Client: A glutamate on a loop of the target meets both chains of my antibody Fv. The target is a bacterial RNA-binding S4 domain-containing protein, possibly just one domain of it.

Target sequence: MEIKLRDEYIKLGQALKAANLVDSGVMAKLVIQDGMVTVNGEVEYQRGKKLVDGDIVSLEGEIIKIVK

Starting design: VH: QVQLVQSGAEVKKPGASVKVSCKASGYTVFFPSIHWVRQAPGQGLEWMGRIIGGNANTKYAPRLQDRVTMTRDTSTSTVYMELSSLRSEDTAVYYCARLLQYNGILTIVWGQGTTVTVSS VL: DVVMTQSPLSLPVTLGQPASISCKSSQSVDHIGGFTYLNWFQQRPGQSPRRLIYKVSNLDSGVPDRFSGSGSGTDFTLKISRVEAEDVGVYYCMQLDDSRMTFGQGTRLEIK

Predicted starting complex, target first:
């Protein structure tokens, strides 16, 4: 799935919620801190990670592509 | 630690529907995504679709999208796959499966399988 | 639609000899971001599938080192350096892309 940037970036936790992969910021924080999320193939532990055009997020086989 | 337990075998007639359950245990952080894969006797694995447990979003294989429905019950950590208008070629073992990623390592956990037999 | 094509579909092998299974994808399996890559599964008779290889060439936990995976783009290979009796079963390649699992037809490995 794709998320179109409205600003210069979107935060990782916001991207997971916008993609409907989690139902709350608390859930986003928990899955990110448990190492369940990757950004561009690398595990990301910070829910505030800024995502820009071309970034690829994964959670349990679900893929988010960030697009301008 | 993470387990998927499926409901028991089903025998159905052509034209009926079947609903198979898959209960997830050993995971309490969020509701997992559950995939459904079936295997007819002597045949390969066929992906049917998946449901995201937290919000019930679904994606179905185009070949089955008119007959398959996936739902969930958050209170019991259970997902369901229902296949309608059954035909003899729907005779198969139906598996639920989960992709679990932890500290950068992706694991695939399979349920034990549910045999569905469709016969006249 | 992505199609994964395996060859051979039937593979009789003498104990102790090598085996090789090919998997070809109709589209490149060359993704960044985690889960758009090639896996290999083994299914022993009467059992659920077991993953052997992830990300083309990485052995899953508990998989013997006689198994290896290689390839890139559209062409991938699973090799068994010395086949053992416990290796009997059906082998599948699988691509995970955009939340979808796409399996090859399977290769039945048998001891002749």
């Amino acid at each position: 799935m794709e998320i179109k940037l409205r600003d210069e970036y979107i935060k990782l936790g916001q991207a997971l919620k916008a993609a409907n992969l989690v139902d709350s910021g608390v859930m986003a924080k928990l899955v990110i801190q448990d190492g369940m999320v990757t950004v561009n193939g690398e595990v990301e532990y910070q829910r505030g990670k800024k995502l820009v055009d071309g970034d690829i997020v994964s959670l349990e086989g679900e893929i988010i592509k960030i697009v301008k | 630690q993470v387990q998927l337990v499926q409901s028991g075998a089903e025998v159905k007639k052509p034209g009926a529907s079947v609903k198979v359950s898959c209960k997830a245990s050993g995971y309490t952080v969020f509701f997992p995504s559950i995939h459904w894969v079936r295997q007819a006797p002597g045949q390969g694995l066929e992906w049917m679709g998946r449901i995201i447990g937290g919000n019930a979003n679904t994606k179905y294989a185009p070949r089955l999208q008119d007959r398959v429905t996936m739902t969930r019950d958050t209170s019991t950590s259970t997902v369901y796959m229902e296949l309608s208008s059954l035909r003899s070629e729907d005779t198969a073992v139906y598996y639920c499966a989960r992709l679990l990623q932890y500290n950068g390592i992706l694991t695939i956990v399979w349920g034990q399988g549910t045999t569905v037999t469709v016969s006249s | 639609d992505v199609v994964m094509t395996q060859s051979p579909l039937s593979l009789p092998v003498t104990l102790g000899q090598p085996a090789s299974i090919s998997c070809k994808s109709s589209q490149s399996v060359d993704h960044i971001g985690g889960f758009t890559y090639l896996n290999w599964f083994q299914q022993r008779p009467g059992q659920s599938p077991r993953r052997l290889i992830y990300k083309v060439s990485n052995l899953d936990s508990g998989v013997p080192d006689r198994f290896s995976g290689s390839g890139s783009g559209t062409d991938f290979t699973l090799k068994i350096s010395r086949v053992e009796a416990e290796d009997v079963g059906v082998y599948y390649c699988m691509q995970l892309d955009d939340s979808r699992m796409t399996f090859g037809q399977g290769t039945r490995l048998e001891i002749k």

Consultant: That is target Glu62. With heavy and light chains called HC and LC, each numbered sequentially, it forms a salt bridge with HC Arg50 and a hydrogen bond with LC Ser99. Nearby, target Glu60 pairs with HC Arg98, while HC Phe30 rests on target Met27 and Val31 in a helix. All structures and binding effects here are computed, not measured, and may be mistaken. Each mutant is compared with the template, the best design so far.

Client: What about glycine in place of both HC Phe30 and HC Asn103, with aspartate in place of LC Gly33?

Consultant: Computed binding stays about level. HC Gly30 gives up most of the helix packing, and HC Gly103 loses a hydrogen bond to target Tyr45 but keeps the backbone bond to target Gly35. LC Asp33 trades a bond to target Thr38 for contact with Ile56. Gains may offset losses, and the template stays.

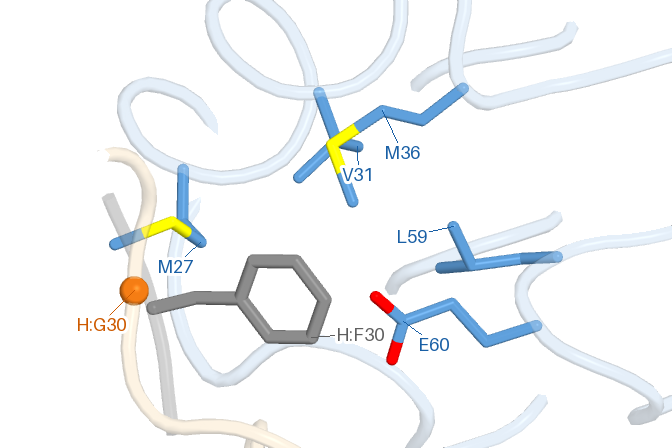
Glycine in place of HC Phe30 near target Met27 and Val31, with the old side chain gray, the new residue orange and target residues blue. Dashes in these pictures mark polar contacts in a single prediction; a bond that most other predictions lack is treated as absent in the text.

Client: And lysine in place of HC Arg50, asparagine in place of HC Arg98 and methionine in place of LC Asp98?

Consultant: Predicted binding is essentially unchanged, so none is kept. Lysine preserves the positive charge and the salt bridge to target Glu62. Neutral asparagine reduces the bridge with target Glu60 to a hydrogen bond, while methionine adds nonpolar contact with target Ile63, perhaps compensating.

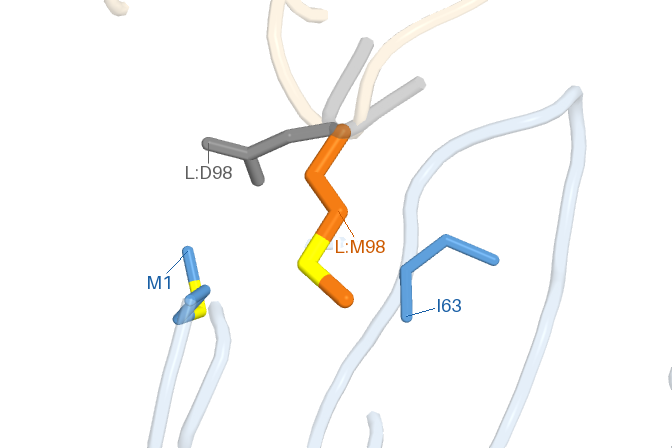
Methionine in place of LC Asp98, with target Met1 and Ile63.

Client: Valine in place of LC Ile32, and aspartate in place of LC Ser99?

Consultant: This mutant is predicted to bind much more weakly. In the template, the isoleucine only grazes target Ile56, while the serine bonds to target Glu62. The mutant has no reliable pose, so repulsion between aspartate and glutamate is only an inference.

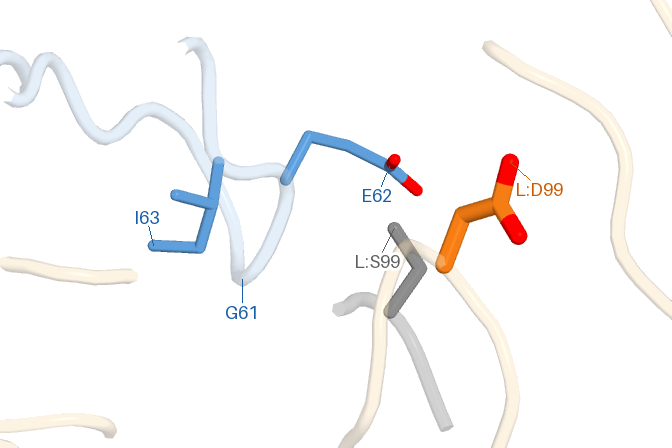
Aspartate in place of LC Ser99, with target Gly61, Glu62 and Ile63.

Client: How about histidine in place of HC Ser33 and arginine in place of HC Leu99?

Consultant: The pair is expected to hurt. The serine lies at the edge of target Glu60 and Glu62, and the leucine rests against Glu60. Basic residues might seem suited to these acids, but both replacements are larger and may crowd the loop. No dependable pose emerges to check that.

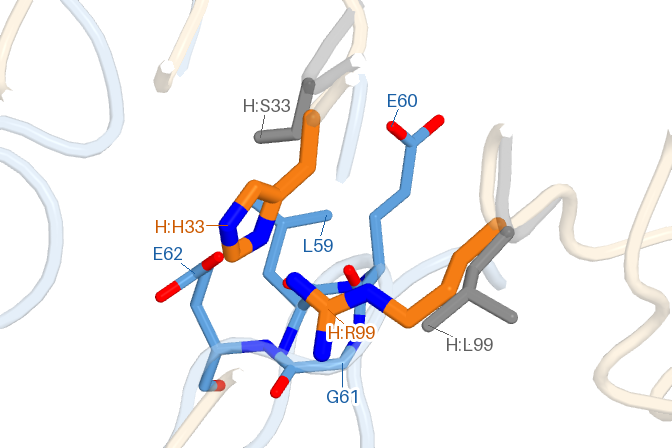
Histidine in place of HC Ser33 and arginine in place of HC Leu99, overlaid on the template's pose beside target Glu60 and Glu62.

Client: Glycine in place of HC Phe30, leucine in place of LC Ile32 and aspartate in place of LC Gly33?

Consultant: Computed binding goes down, and the pose is uncertain. The ring that covers target Met27 and Val31 is gone, but the first mutant tolerates that, along with LC Asp33. This one differs in having LC Leu32 and retaining HC Asn103, and either could matter.

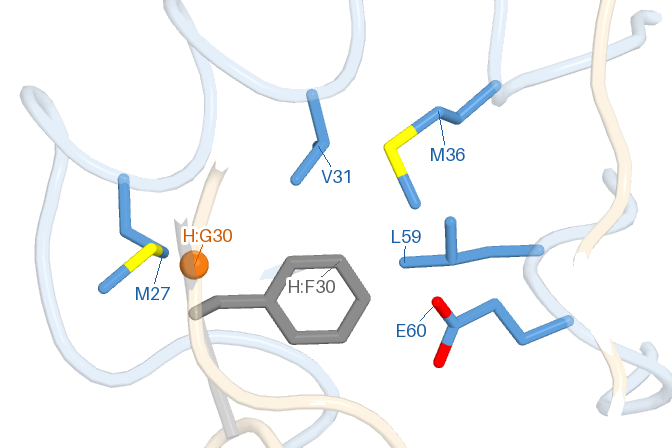
Glycine in place of HC Phe30, with target Met27, Val31 and Met36.

Client: What of phenylalanine in place of HC Thr28, lysine in place of HC Tyr102 and glycine in place of HC Asn103?

Consultant: Together they are predicted to strengthen binding, and this becomes the template. Where tyrosine only brushes target Asp34, lysine forms a salt bridge, a plausible source of the gain, though it is not isolated. Glycine keeps the backbone bond to target Gly35, and phenylalanine makes no steady contact.

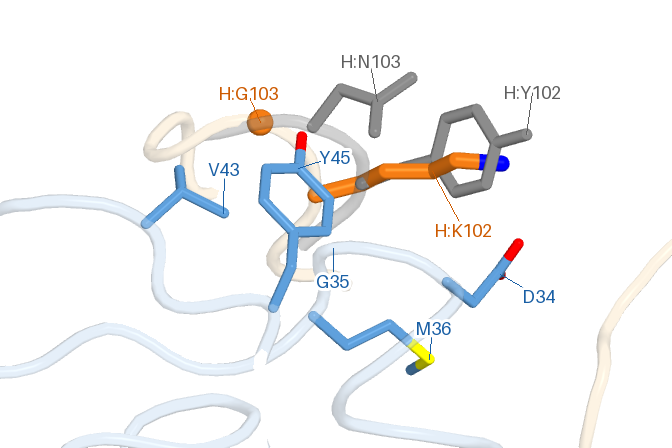
Lysine in place of HC Tyr102 and glycine in place of HC Asn103, with target Asp34, Gly35 and Tyr45.

Client: Asparagine in place of both HC Ile52 and HC Leu106?

Consultant: That is predicted to weaken binding. HC position 52 loses target Leu21, and HC position 106 loses target Glu60, as might follow when polar amides replace hydrocarbon. The bridge to target Asp34 and the template's bonds from HC Gln101 to target Ser58 also disappear.

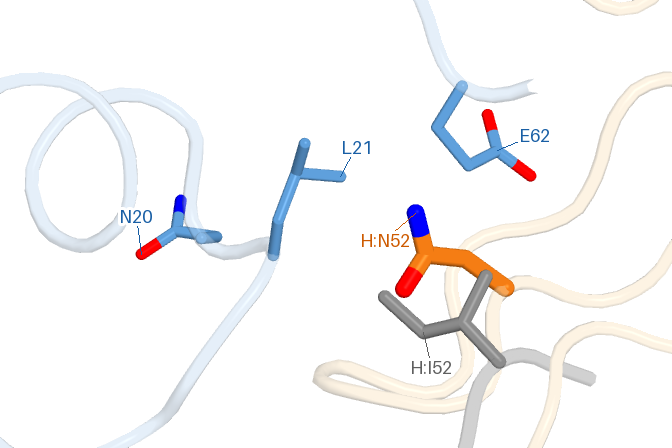
Asparagine in place of HC Ile52, with target Asn20, Leu21 and Glu62.

Client: Serine in place of HC Ile52, asparagine in place of HC Lys102 and glutamine in place of LC Phe35?

Consultant: Predicted binding hardly moves, and the template stands. Serine scarcely reaches target Leu21 and Glu62, and the bridge to target Asp34 goes. However, glutamine adds a hydrogen bond to the backbone of target Gly41, and HC Phe30 picks up target Leu59. Such gains may cover the losses.

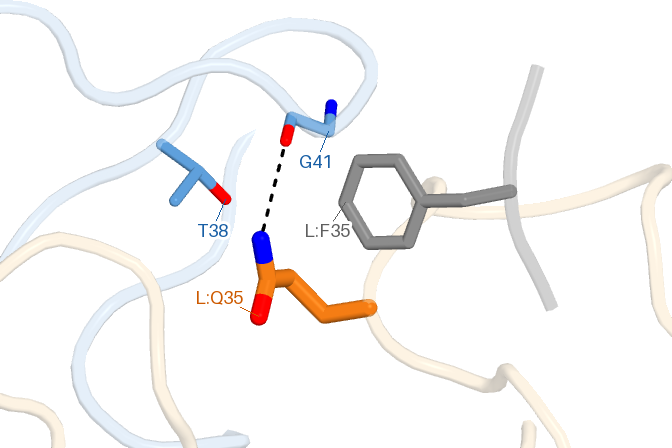
Glutamine in place of LC Phe35 near target Thr38 and Gly41, with the old binder overlaid on the new pose.

Client: And glutamine in place of HC Arg98, with histidine in place of LC Tyr37?

Consultant: They are expected neither to help nor to hurt, and are not kept. In this template the arginine only skims target Glu60, and the tyrosine target Ser58. Their replacements make no steady contact, so there seems little to lose.

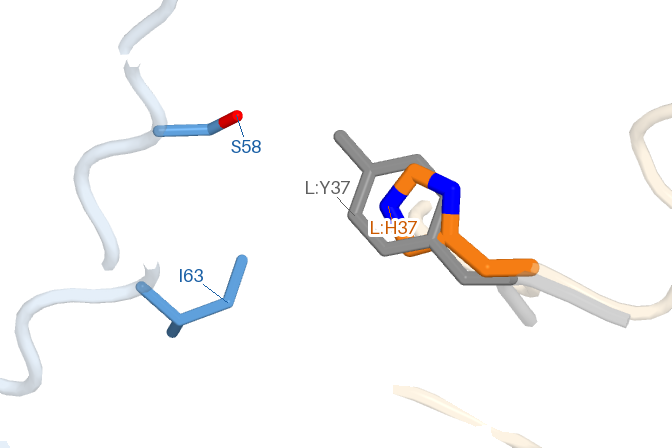
Histidine in place of LC Tyr37, with target Ser58 and Ile63.

Client: Leucine in place of LC Tyr37, phenylalanine in place of LC Leu96 and aspartate in place of LC Ser99?

Consultant: Computed binding goes down sharply, with no trustworthy pose. LC Leu96 fits against target Gly61, where a ring may be too bulky. Both mutants carrying LC Asp99 fare very poorly, which supports repulsion from target Glu62 without isolating it.

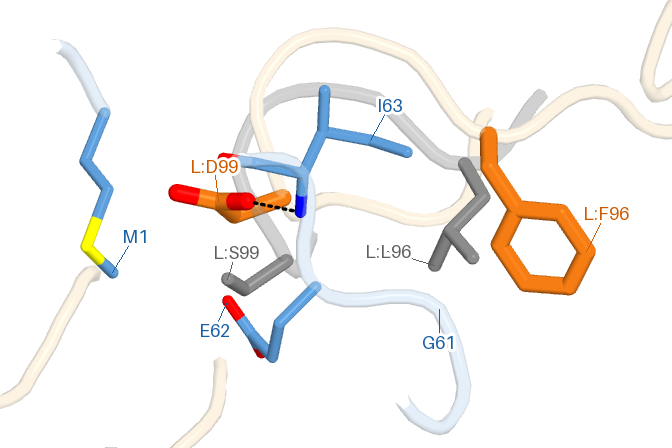
Aspartate in place of LC Ser99 and phenylalanine in place of LC Leu96, with target Gly61 and Glu62.

Client: What about valine in place of HC Phe31 and alanine in place of HC Gly54?

Consultant: This mutant is predicted to bind more tightly and becomes the template. Unlike the ring it replaces, valine settles on target Met27 and Val31, taking over from HC Phe30. Alanine adds a methyl group and meets target Val22, while HC Phe28 gains target Asp34. Both small nonpolar side chains appear to suit these hydrophobic patches.

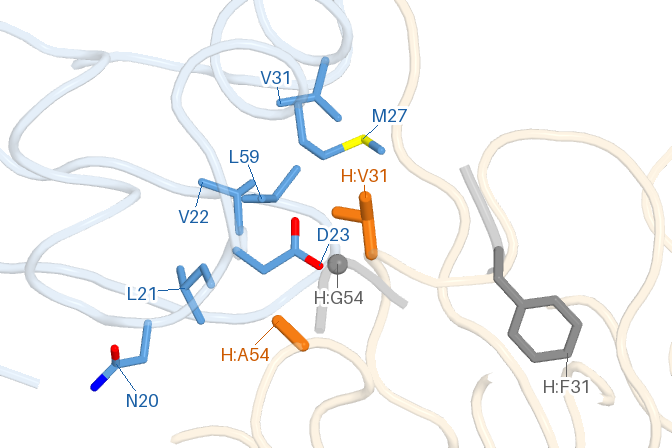
Valine in place of HC Phe31 and alanine in place of HC Gly54, with target Val22, Met27 and Val31.

Client: Tryptophan in place of HC Gln101 and leucine in place of HC Gly103?

Consultant: They are expected to hurt badly. The glutamine hydrogen-bonds to target Met36, Ser58 and Glu60, and the glycine pairs backbones with target Gly35. Bulky hydrophobic residues probably disrupt this close polar fit, though the mutant's pose is too uncertain to show it.

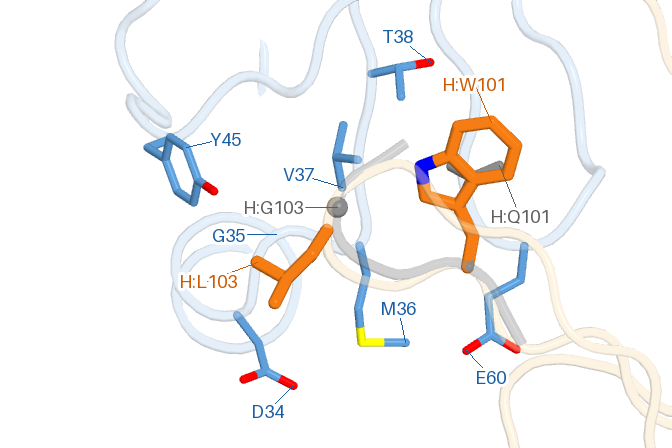
Tryptophan in place of HC Gln101 and leucine in place of HC Gly103, with target Gly35, Met36 and Glu60.

Client: Asparagine in place of HC Leu100, serine in place of HC Gln101 and valine in place of LC Gly33?

Consultant: Weaker binding is predicted. Serine bonds to the backbone of target Met36 and Glu60 but misses Ser58, perhaps being too short. The other two positions make little contact before or after. Elsewhere, HC Ile52 loses target Leu21.

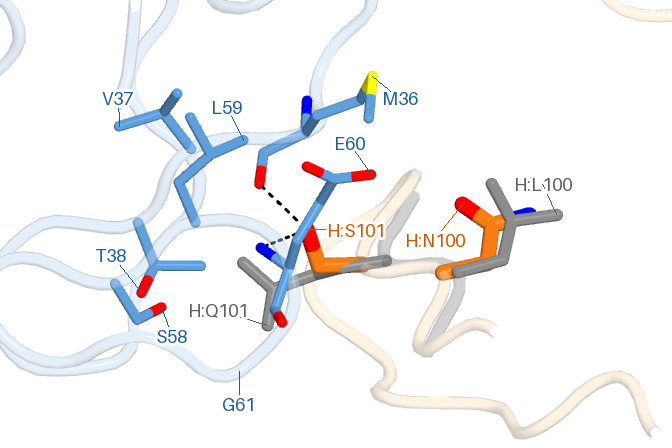
Serine in place of HC Gln101 and asparagine in place of HC Leu100, with target Met36, Ser58 and Glu60.

Client: How about alanine in place of HC Tyr27, proline in place of HC Val31 and leucine in place of HC Gly104?

Consultant: Computed binding goes down. Alanine loses the tyrosine's hydrogen bond to target Asp34 and its packing on Asp34 and Met36, while proline gives up target Met27 and Val31. Leucine gains target Val43, apparently too little in return.

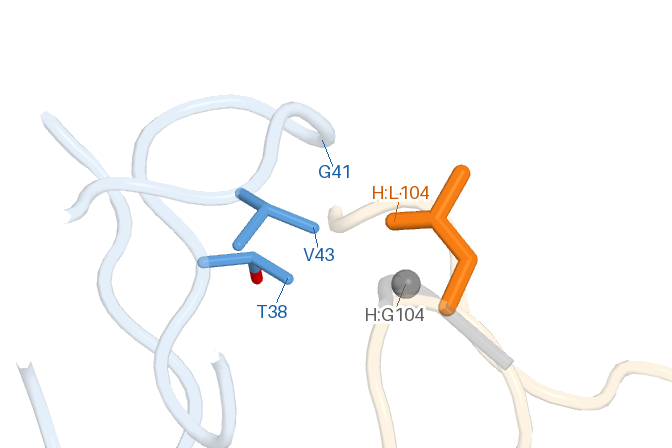
Leucine in place of HC Gly104, with target Thr38, Gly41 and Val43.

Client: Asparagine in place of both HC Tyr27 and LC Gly33, with histidine in place of HC Leu99?

Consultant: This set is predicted to weaken binding. The tyrosine's contacts vanish again, along with the bridge to target Asp34 and the bonds to target Ser58. LC Asn33 gains target Asn40, and histidine stays as marginal as leucine. Losing the ring is a likely contributor.

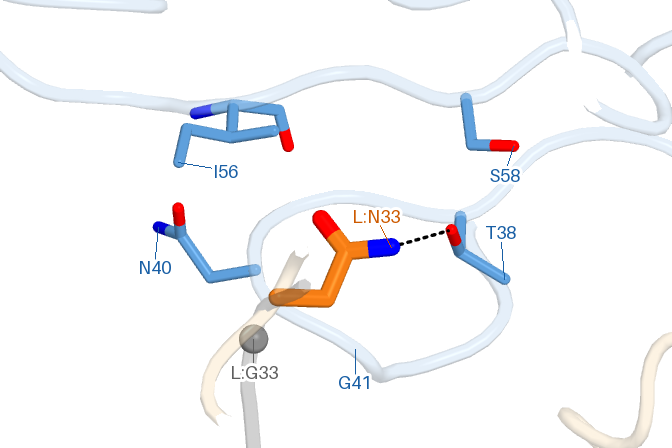
Asparagine in place of LC Gly33, with target Asn40 and Gly41.

Client: Methionine in place of HC Tyr27 and glutamate in place of HC Phe28?

Consultant: The mutant is predicted to bind more weakly. Between them, the template's two rings cover target Met27, Leu30, Asp34 and Met36, and neither replacement holds any contact. Glutamate seems ill suited to a mostly nonpolar patch that already carries an acid.

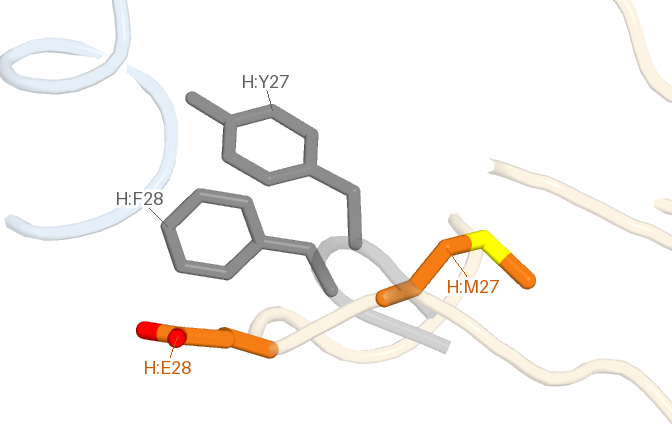
Methionine in place of HC Tyr27 and glutamate in place of HC Phe28, with the old binder overlaid on the new pose.

Client: Alanine in place of HC Pro32, threonine in place of HC Ser33 and isoleucine in place of LC Val56?

Consultant: Computed binding goes up, and all three enter the template. Threonine swaps serine's contacts with target Glu62 for a bond from its own backbone to target Glu60, and HC Phe30 regains target Met27. Alanine remains peripheral, isoleucine makes no steady contact, and some packing on target Glu60 and Ile63 is lost. The contacts do not clearly explain the gain; removing proline may let the loop settle differently.

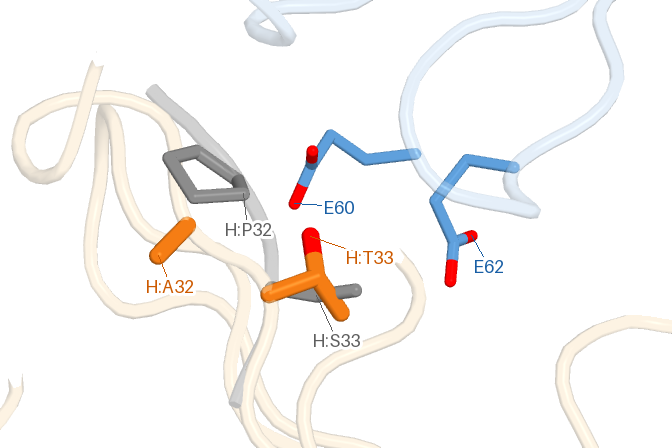
Alanine in place of HC Pro32 and threonine in place of HC Ser33, with target Glu60 and Glu62.

Client: Glycine in place of HC Phe30, asparagine in place of LC His31 and aspartate in place of LC Gly33?

Consultant: These are expected to hurt. HC Gly30 loses target Met27, LC Asp33 exchanges a backbone bond with target Gly41 for contact with Ile56, and LC Asn31 only grazes target Ile63. Packing on target Gly61 and Glu62 also thins, so the cost may be shared.

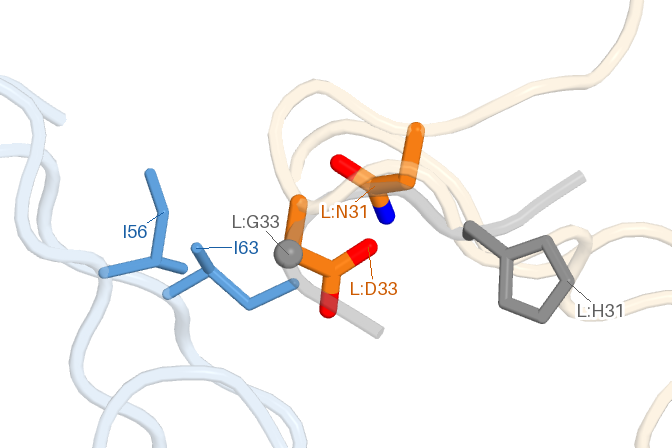
Aspartate in place of LC Gly33 and asparagine in place of LC His31, with target Ile56 and Ile63.

Client: Which design comes out best?

Consultant: The template carrying HC Phe28, Val31, Ala32, Thr33, Ala54, Lys102 and Gly103, plus LC Ile56. It is predicted to bind far more tightly than the start, with a confidently modelled interface.

Its sequence: VH: QVQLVQSGAEVKKPGASVKVSCKASGYFVFVATIHWVRQAPGQGLEWMGRIIGANANTKYAPRLQDRVTMTRDTSTSTVYMELSSLRSEDTAVYYCARLLQKGGILTIVWGQGTTVTVSS VL: DVVMTQSPLSLPVTLGQPASISCKSSQSVDHIGGFTYLNWFQQRPGQSPRRLIYKISNLDSGVPDRFSGSGSGTDFTLKISRVEAEDVGVYYCMQLDDSRMTFGQGTRLEIK

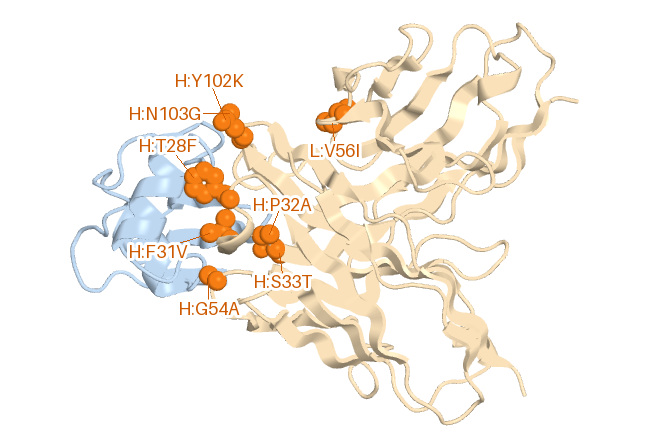
The whole final complex, with the target pale blue, the binder pale orange and side chains that differ from the start as orange spheres.

Client: So what does this target want from a binder?

Consultant: The changes come in groups, so individual roles are inferred. The predictions favor nonpolar cover over the target helix from Met27 to Asp34 and neighboring Met36, using aromatic rings at HC 27 and 28 and a compact valine at HC 31. HC Ile52 and Ala54 serve the patch at target Leu21 and Val22.

They also favor positive or hydrogen-bonding partners for the acids: HC Arg50 and LC Ser99 for target Glu62, HC Lys102 for target Asp34, and HC Arg98 and the HC Thr33 backbone for target Glu60. HC Arg98 and Lys102 appear replaceable in some combinations. Between the acids, HC Gln101 links target Met36 and Ser58, while HC Gly103 and LC Gly33 bond to the target backbone.

The predictions argue against an acid at LC 99, stripping the rings from HC 27 and 28, shortening HC Gln101, and adding bulk at HC 101, HC 103 or LC 96.